# Fitting a minibinder to a helical surface of a DUF1569 protein

The site on this DUF1569 domain-containing protein from Burkholderiales is a helical stretch rich in aromatic and aliphatic side chains, with arginines toward one end. A binder has to cover an uneven, greasy surface while accommodating the positive charge beside it.

Target sequence: MSRLQWRDFEAVLAGLEALPRASLPAVVEGRTLAQALLHGAQGIEYSMRGFPQPKPRWFQLTLGALAFSVFRRRGWMSHDRRAPVPGEPAPPADADEAQALARLQSAIAAFRAWPGPWSPHFAYGALDRAGHEQAHAMHLADHVQAFLGD

Starting minibinder, 80 residues: DEFIDALREFLDILREVRDDGFIDDEEYREYAEEVREARRAYERHGEEAAHEVLRALARLTLAVLRRVRRRERERRRRRQ

Folding the sequences together gives this model.
């Protein structure tokens, strides 16, 4: 299977619209699709409001910088899909897919209207608007990829 | 321990970088051995080796990024 390469939010929204939701597995790697979409939406919100428990600067300047450089150049990321963003709240067990999509759409709209400043990404450190957008687009793509199969 | 976890993660990143073609097998073996040496130093000496581990991580990060940039330039030339 080819990997999803969502580089911006336009690609995310188009890709989610085309997604064959009825035929996807109910749970993959500890999340429903609704929970994965909420998880992605929360990440976008953290870029505007602050990440709860950022990695230390030495991590951001070494492992984070290297990982993001590779991911953004190849157009897709891989990560431990079960891992939370450090400090994020546990997902609702009964997450609703329509509500999750609505929250994601709201987060994207807020992101597009956000004048700055941007909070440093918890793993990658300081990014500009385009960097935050690509990071979140690739993050959503990797979680959705789990439902499509590697 | 945070440093041991980070060094293991660095090996995982190196493996992905090789698998994606940004470094070759010889470069991977060289860099992976340097990570393993840093891990052994930290396991033997603990916090006394922490600054040495951080310096090794910083140096290896720059070395690998340099290789990634070179391979990207090569890919761009081939698309022309």
């Amino acid at each position: 299977m080819s990997r999803l390469q969502w580089r911006d939010f336009e690609a995310v929204l188009a890709g989610l619209e085309a997604l064959p939701r009825a035929s996807l597995p109910a749970v993959v790697e500890g999340r429903t699709l609704a929970q994965a979409l909420l998880h992605g939406a929360q990440g976008i919100e953290y870029s505007m409001r602050g990440f709860p428990q950022p990695k230390p600067r030495w991590f951001q300047l070494t492992l984070g910088a290297l990982a993001f450089s590779v991911f953004r150049r190849r157009g897709w990321m891989s990560h431990d899909r079960r891992a939370p963003v450090p400090g994020e709240p546990a997902p609702p067990a009964d997450a609703d897919e329509a509500q999750a999509l609505a929250r994601l759409q709201s987060a994207i709209a807020a992101f597009r209207a956000w004048p700055g400043p941007w909070s440093p990404h918890f793993a990658y450190g300081a990014l500009d608007r385009a960097g935050h957008e690509q990071a979140h687009a690739m993050h959503l793509a990797d979680h959705v990829q789990a439902f499509l199969g590697d | 321990d945070e440093f041991i976890d980070a060094l293991r993660e660095f090996l995982d990143i190196l493996r992905e970088v090789r698998d994606d073609g940004f470094i070759d097998d010889e470069e991977y073996r060289e860099y992976a051995e340097e990570v393993r040496e840093a891990r052994r130093a930290y396991e033997r000496h603990g916090e006394e080796a922490a600054h040495e581990v951080l310096r090794a991580l910083a140096r290896l990060t720059l070395a690998v990024l340099r290789r990634v940039r070179r391979r990207e330039r090569e890919r761009r030339r081939r698309r022309q």

Structures and outcomes alike are computed, so each verdict reflects how a modelled interface scores, with no experiment behind it. Each variant is made from the best design so far, the baseline, and compared with it.

## 1. L57I

With L57I, the binder is predicted to bind more weakly, so leucine stays. On the binder's helix 3, L57 rests against target W58, T62 and L63. The variant cannot be placed reliably, leaving its contacts unknown. Isoleucine branches closer to the backbone, which may fit poorly in these particular surroundings.

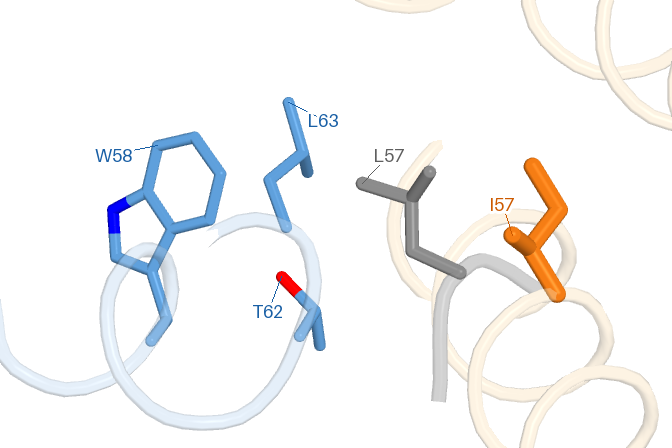
L57I overlaid on the baseline pose, with the old side chain gray, the new one orange, and target W58, T62 and L63 blue. Only one of the repeated predictions is pictured each time, with dashes for its possible hydrogen bonds; a bond that most other predictions lack is treated as absent in the text.

## 2. F10Q, I13V, L65E

Together, F10Q, I13V and L65E are predicted to be deleterious and are dropped. Binder F10 and I13, on helix 1, cover target L63 and L66, and binder L65 meets that same L66 from helix 3. No dependable pose emerges. Two polar replacements and a smaller one probably strip hydrophobic cover from these leucines, though the individual effects cannot be separated.

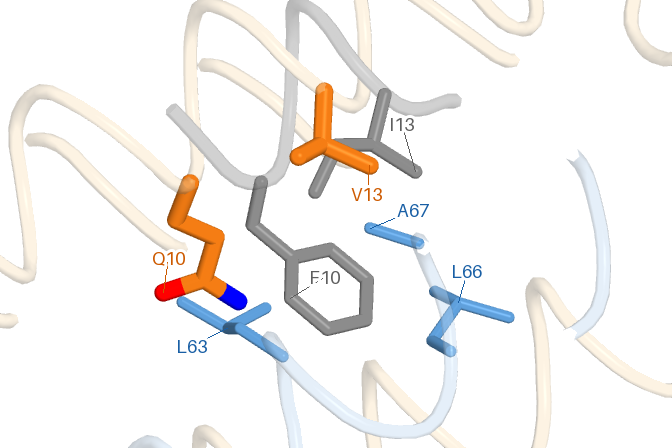
I13V and F10Q beside target L63, L66 and A67.

## 3. E16Y, D20E

The pair E16Y and D20E is predicted to be neutral, and the baseline stands. Both original helix 1 acids form salt bridges with target R74, and E16 also hydrogen-bonds to target S78. The new Y16 lies against target V70 and R74, hydrogen-bonding to the arginine, while E20 finds no lasting partner and binder L57 loses target L63. New packing may roughly repay the lost charge pairs.

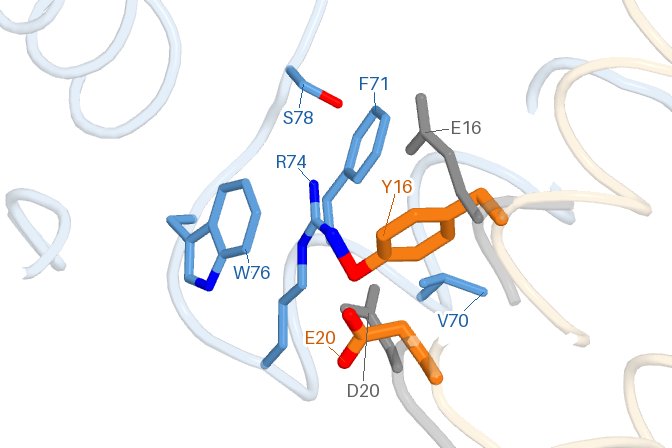
E16Y and D20E with target V70, F71, R74, W76 and S78.

## 4. F10Y, E27S, L54Q

The variant carrying F10Y, E27S and L54Q is predicted to bind much more tightly and becomes the baseline. Binder Y10 keeps target L63 and L66 and adds T62. On helix 3, Q54 touches target W58 as leucine did, while position 27, on helix 2, makes no persistent contact in either form.

The gain comes despite binder E2 losing target W58, D20 its bridge to target R74, and L57 its contact with target L63. A ring with a polar tip plausibly suits a threonine among leucines, but no single mutation can take the credit.

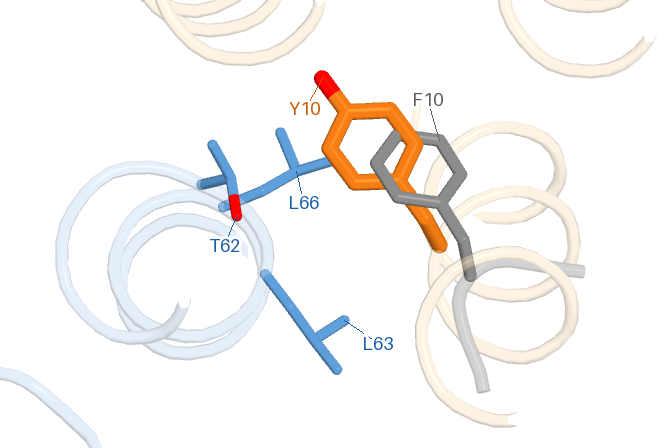
F10Y alongside target T62, L63 and L66.

## 5. F22P, V64F

By the score, F22P with V64F is far inferior, and neither is kept. Binder F22 reaches from a loop to target R73, and V64 on helix 3 meets target L66. The variant has no trustworthy placement. Proline removes an aromatic face and constrains the loop, while phenylalanine may be too bulky at 64; either could be responsible.

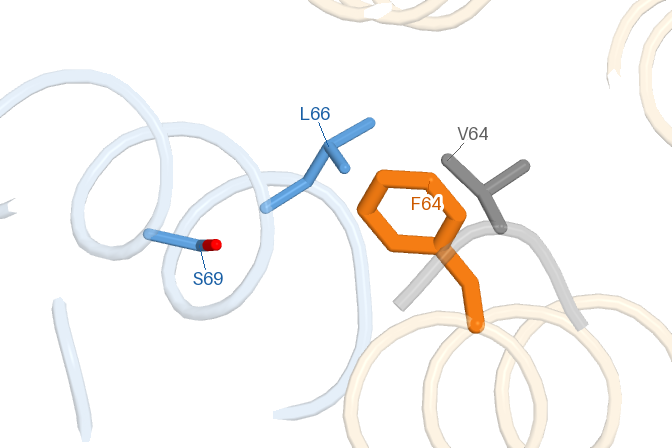
V64F near target L66 and S69.

## 6. D20G, Q54P, T61M

Combining D20G, Q54P and T61M is predicted to be severely damaging, so the baseline is unchanged. Binder D20 only grazes target V70, whereas Q54 and T61 seat helix 3 on target W58 and T62, respectively. With no reliable pose, the cause is conjecture: proline and glycine both tend to destabilize helices, and methionine needs more room than threonine.

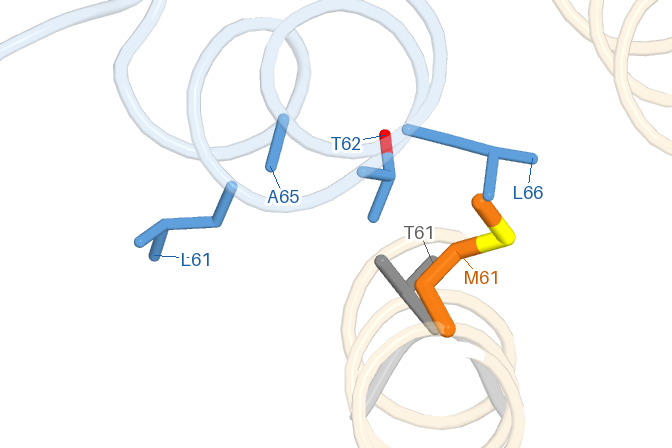
T61M overlaid on the baseline pose, with target L61, T62, A65 and L66.

## 7. Y10V

Y10V alone is predicted to make binding much weaker, and tyrosine is retained. The binder's ring spans target T62, L63 and L66, and with valine the complex no longer settles into a credible arrangement. A short, branched side chain probably cannot reach across this patch, suggesting that hydrophobicity alone is insufficient here.

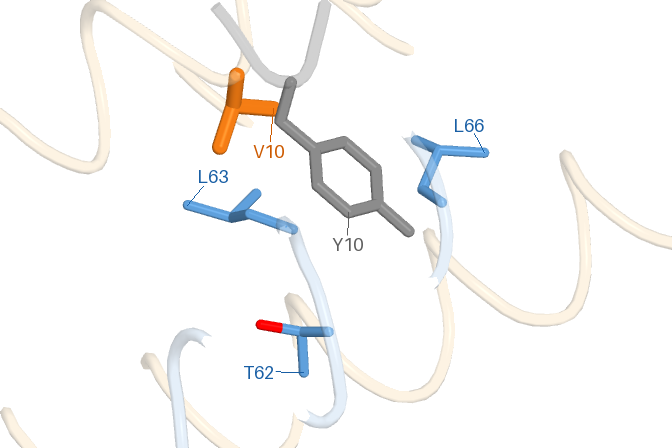
Y10V facing target T62, L63 and L66.

## 8. E9H, Y10F, E16D

The set E9H, Y10F and E16D is predicted to be strongly deleterious and is discarded. On helix 1, H9 still touches target L63, and D16 preserves the salt bridge to target R74. Binder F10, however, holds only target L66, giving up T62 and L63, while binder E2 regains target W58. The contacts point toward the missing hydroxyl, although the two accompanying mutations prevent a firm assignment.

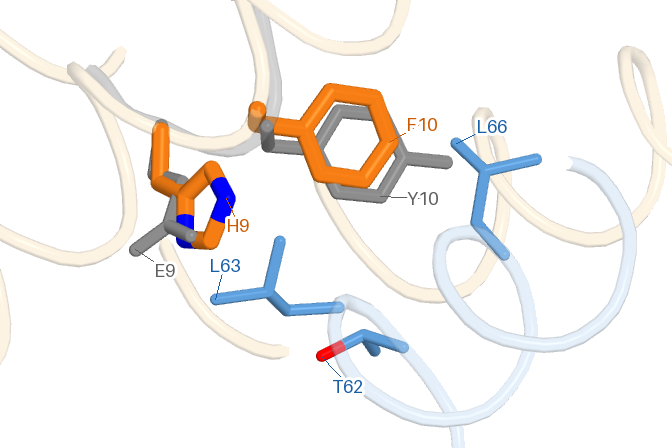
Y10F and E9H with target T62, L63 and L66.

## 9. L57N

L57N scores as far inferior to the baseline, which keeps its leucine. Binder L57 sits against target T62, and the asparagine variant yields no convincing pose. A shorter, polar amide would presumably lose nonpolar contact and be costly to bury without hydrogen-bond partners.

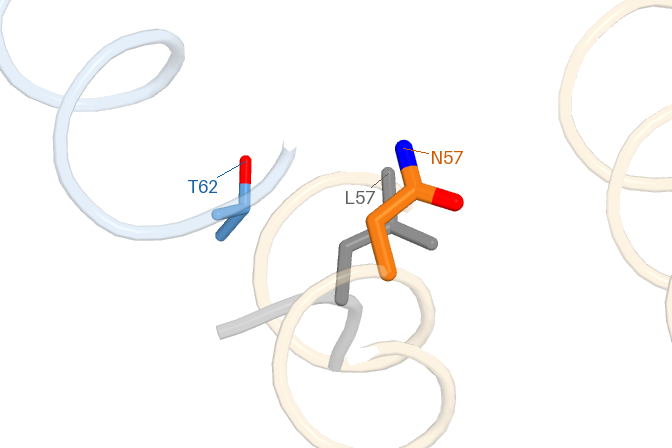
L57N next to target T62.

## 10. A6V, V68M

Introducing A6V and V68M is predicted to be advantageous, and both enter the baseline. On helix 1, A6 reached only target W58, whereas V6 also meets F59 and L63. On helix 3, M68 keeps valine's contact with target R73, and elsewhere binder I13 picks up target V70. Better filling of the space beside the aromatic rings is an appealing explanation, but methionine may contribute too.

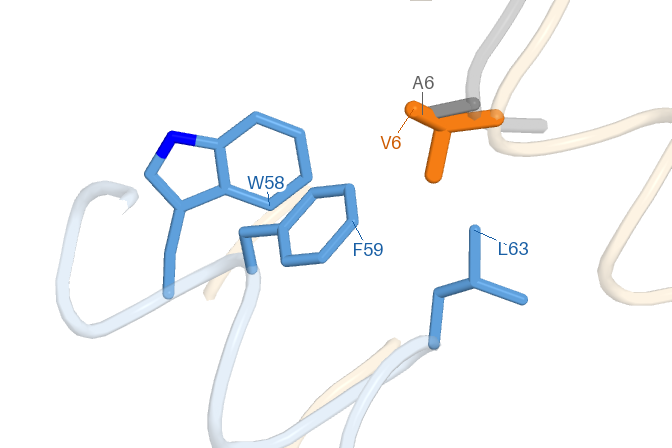
A6V beside target W58, F59 and L63.

## 11. Q54M, L57I

Q54M plus L57I is predicted to be tolerated, with no clear gain, and is not adopted. Binder M54 and I57 maintain contact with target W58 and T62, respectively. Further along helix 3, V64 gains target L66 and M68 gains target S69 and V70, while binder I13 and E16 release V70. Contact seems to shift between helices. Since L57I alone was unfavorable in the starting design, its effect apparently depends on its neighbors.

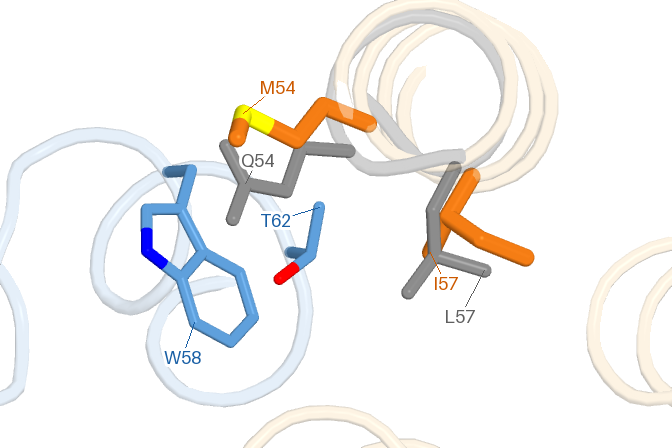
Q54M and L57I with target W58 and T62.

## 12. E9D, V64L

Predicted binding is essentially unchanged by E9D and V64L, so neither carries forward. The shorter acid at binder position 9 still lies against target L63. Binder L64 makes fuller contact with target L66, which valine only brushed. That leucine already has other binder partners, so further cover may be worth little.

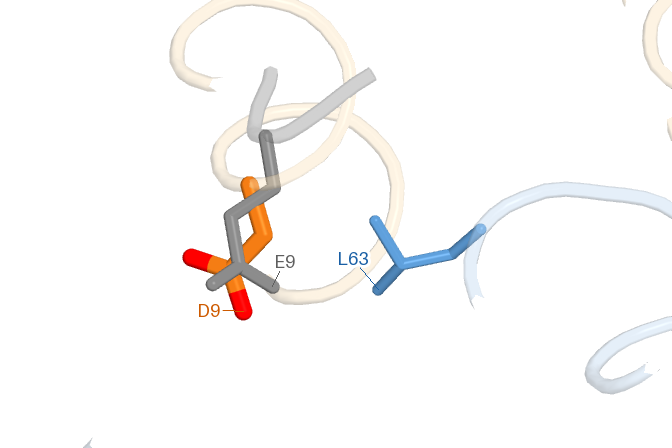
E9D next to target L63.

## 13. E2Q, E9A, Y10R

With E2Q, E9A and Y10R, the design is predicted to bind far more weakly and is set aside. Along the baseline's helix 1, E2 skims target K55, E9 touches target L63, and Y10 covers target T62, L63 and L66. The variant's placement is uncertain. Putting arginine's charge against the leucines is the likeliest problem, though this combination does not isolate it.

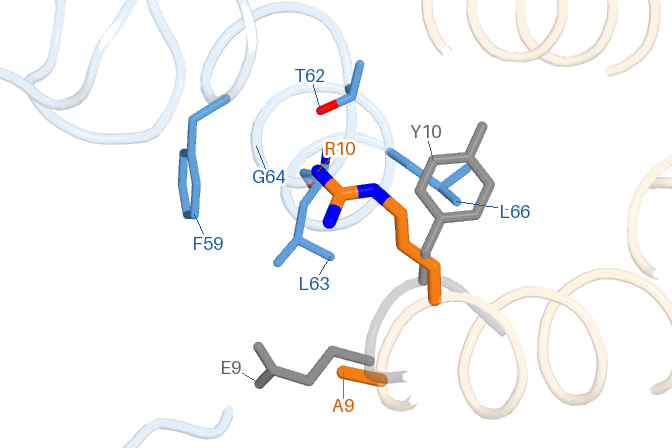
Y10R and E9A overlaid on the baseline pose, with target F59, T62, L63, G64 and L66.

## 14. V17A

V17A is predicted to be beneficial and joins the baseline. On helix 1, valine made only glancing contact with target L66 and V70, and alanine just brushes V70. The gains appear nearby: binder I13 reaches target F71, L14 reaches target L66, and F22 reaches target V70, although binder E16 loses V70. Trimming this side chain may let its neighbors settle closer, and alanine also favors a helix.

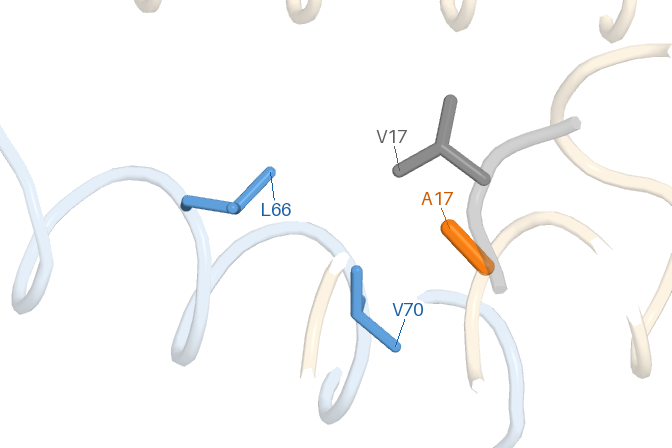
V17A opposite target L66 and V70.

## 15. E9Y

The prediction for E9Y is neutral, leaving glutamate in place. Either side chain at this helix 1 position leans on target L63, and the variant adds a salt bridge between binder E2 and target K55 without clear benefit. Position 9 probably lies at the rim, where an aromatic ring adds little.

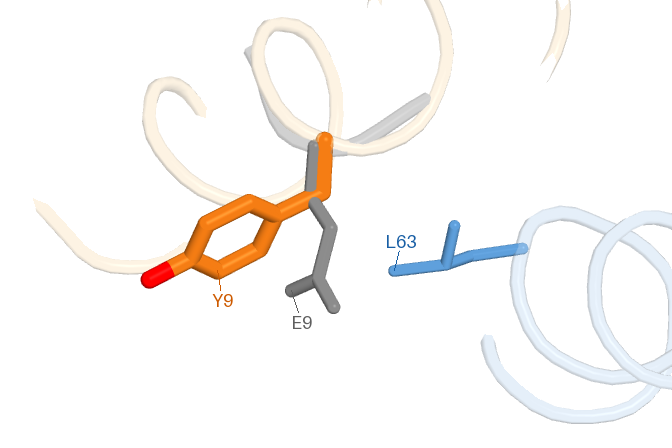
E9Y beside target L63.

## 16. A17L

A17L is inferior by the score, so alanine remains. Leucine makes a fuller contact of its own with target V70, but binder Y10 loses target L63, and binder I13 loses target V70 and F71. As with valine, extra bulk here appears to hold neighboring side chains off the surface.

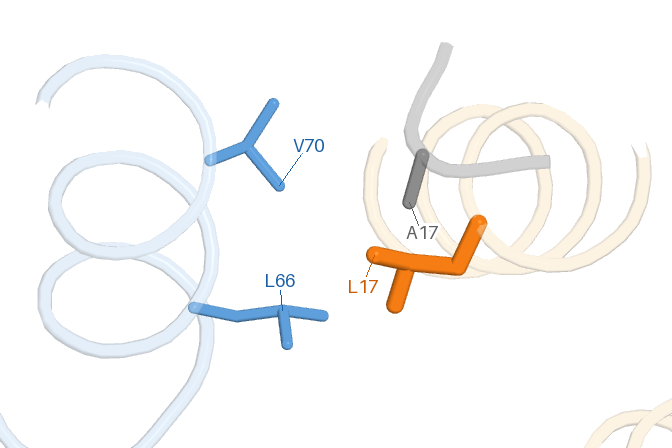
A17L opposite target L66 and V70.

## The resulting design

The best design is variant 14, which carries A6V, F10Y, V17A, E27S, L54Q and V68M. It has a confidently modelled interface and is predicted to bind much more tightly than the starting design.

Final sequence: DEFIDVLREYLDILREARDDGFIDDESYREYAEEVREARRAYERHGEEAAHEVQRALARLTLAVLRRMRRRERERRRRRQ

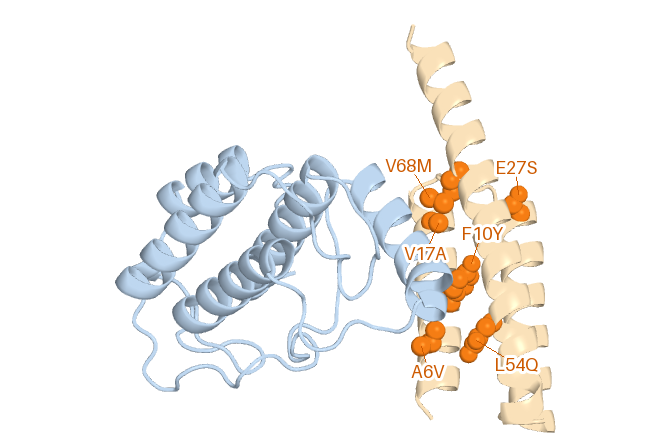
The final complex, with the target pale blue, the binder pale orange, and side chains that differ from the start as orange spheres.

## What this target wants

The predictions favor a closely fitted, mostly hydrophobic face built from binder helices 1 and 3. At its center they prefer tyrosine at binder position 10, spanning target T62, L63 and L66. Binder F3, V6 and Q54 gather around target W58, while binder L57 and T61 cover target T62. Aliphatic side chains at binder 13, 14 and 65 surround target L66, and a small alanine at 17 seems to give the helix 1 contacts room to form.

At the basic end, binder F22 and M68 lie against target V70 and R73. Binder acids E16 and D20 pair with target R74, and E72 with target R73, although a variant with tyrosine at 16 does about as well. Binder position 9 accepts either an acid or tyrosine.

The predictions disfavor valine at binder 10, asparagine at 57 and bulk at 17. Evidence from combined mutations also argues, less firmly, against charged or amide side chains in the middle of the leucine patch and against proline in the contacting helix or loop. An added contact is worth judging by what happens to its neighbors.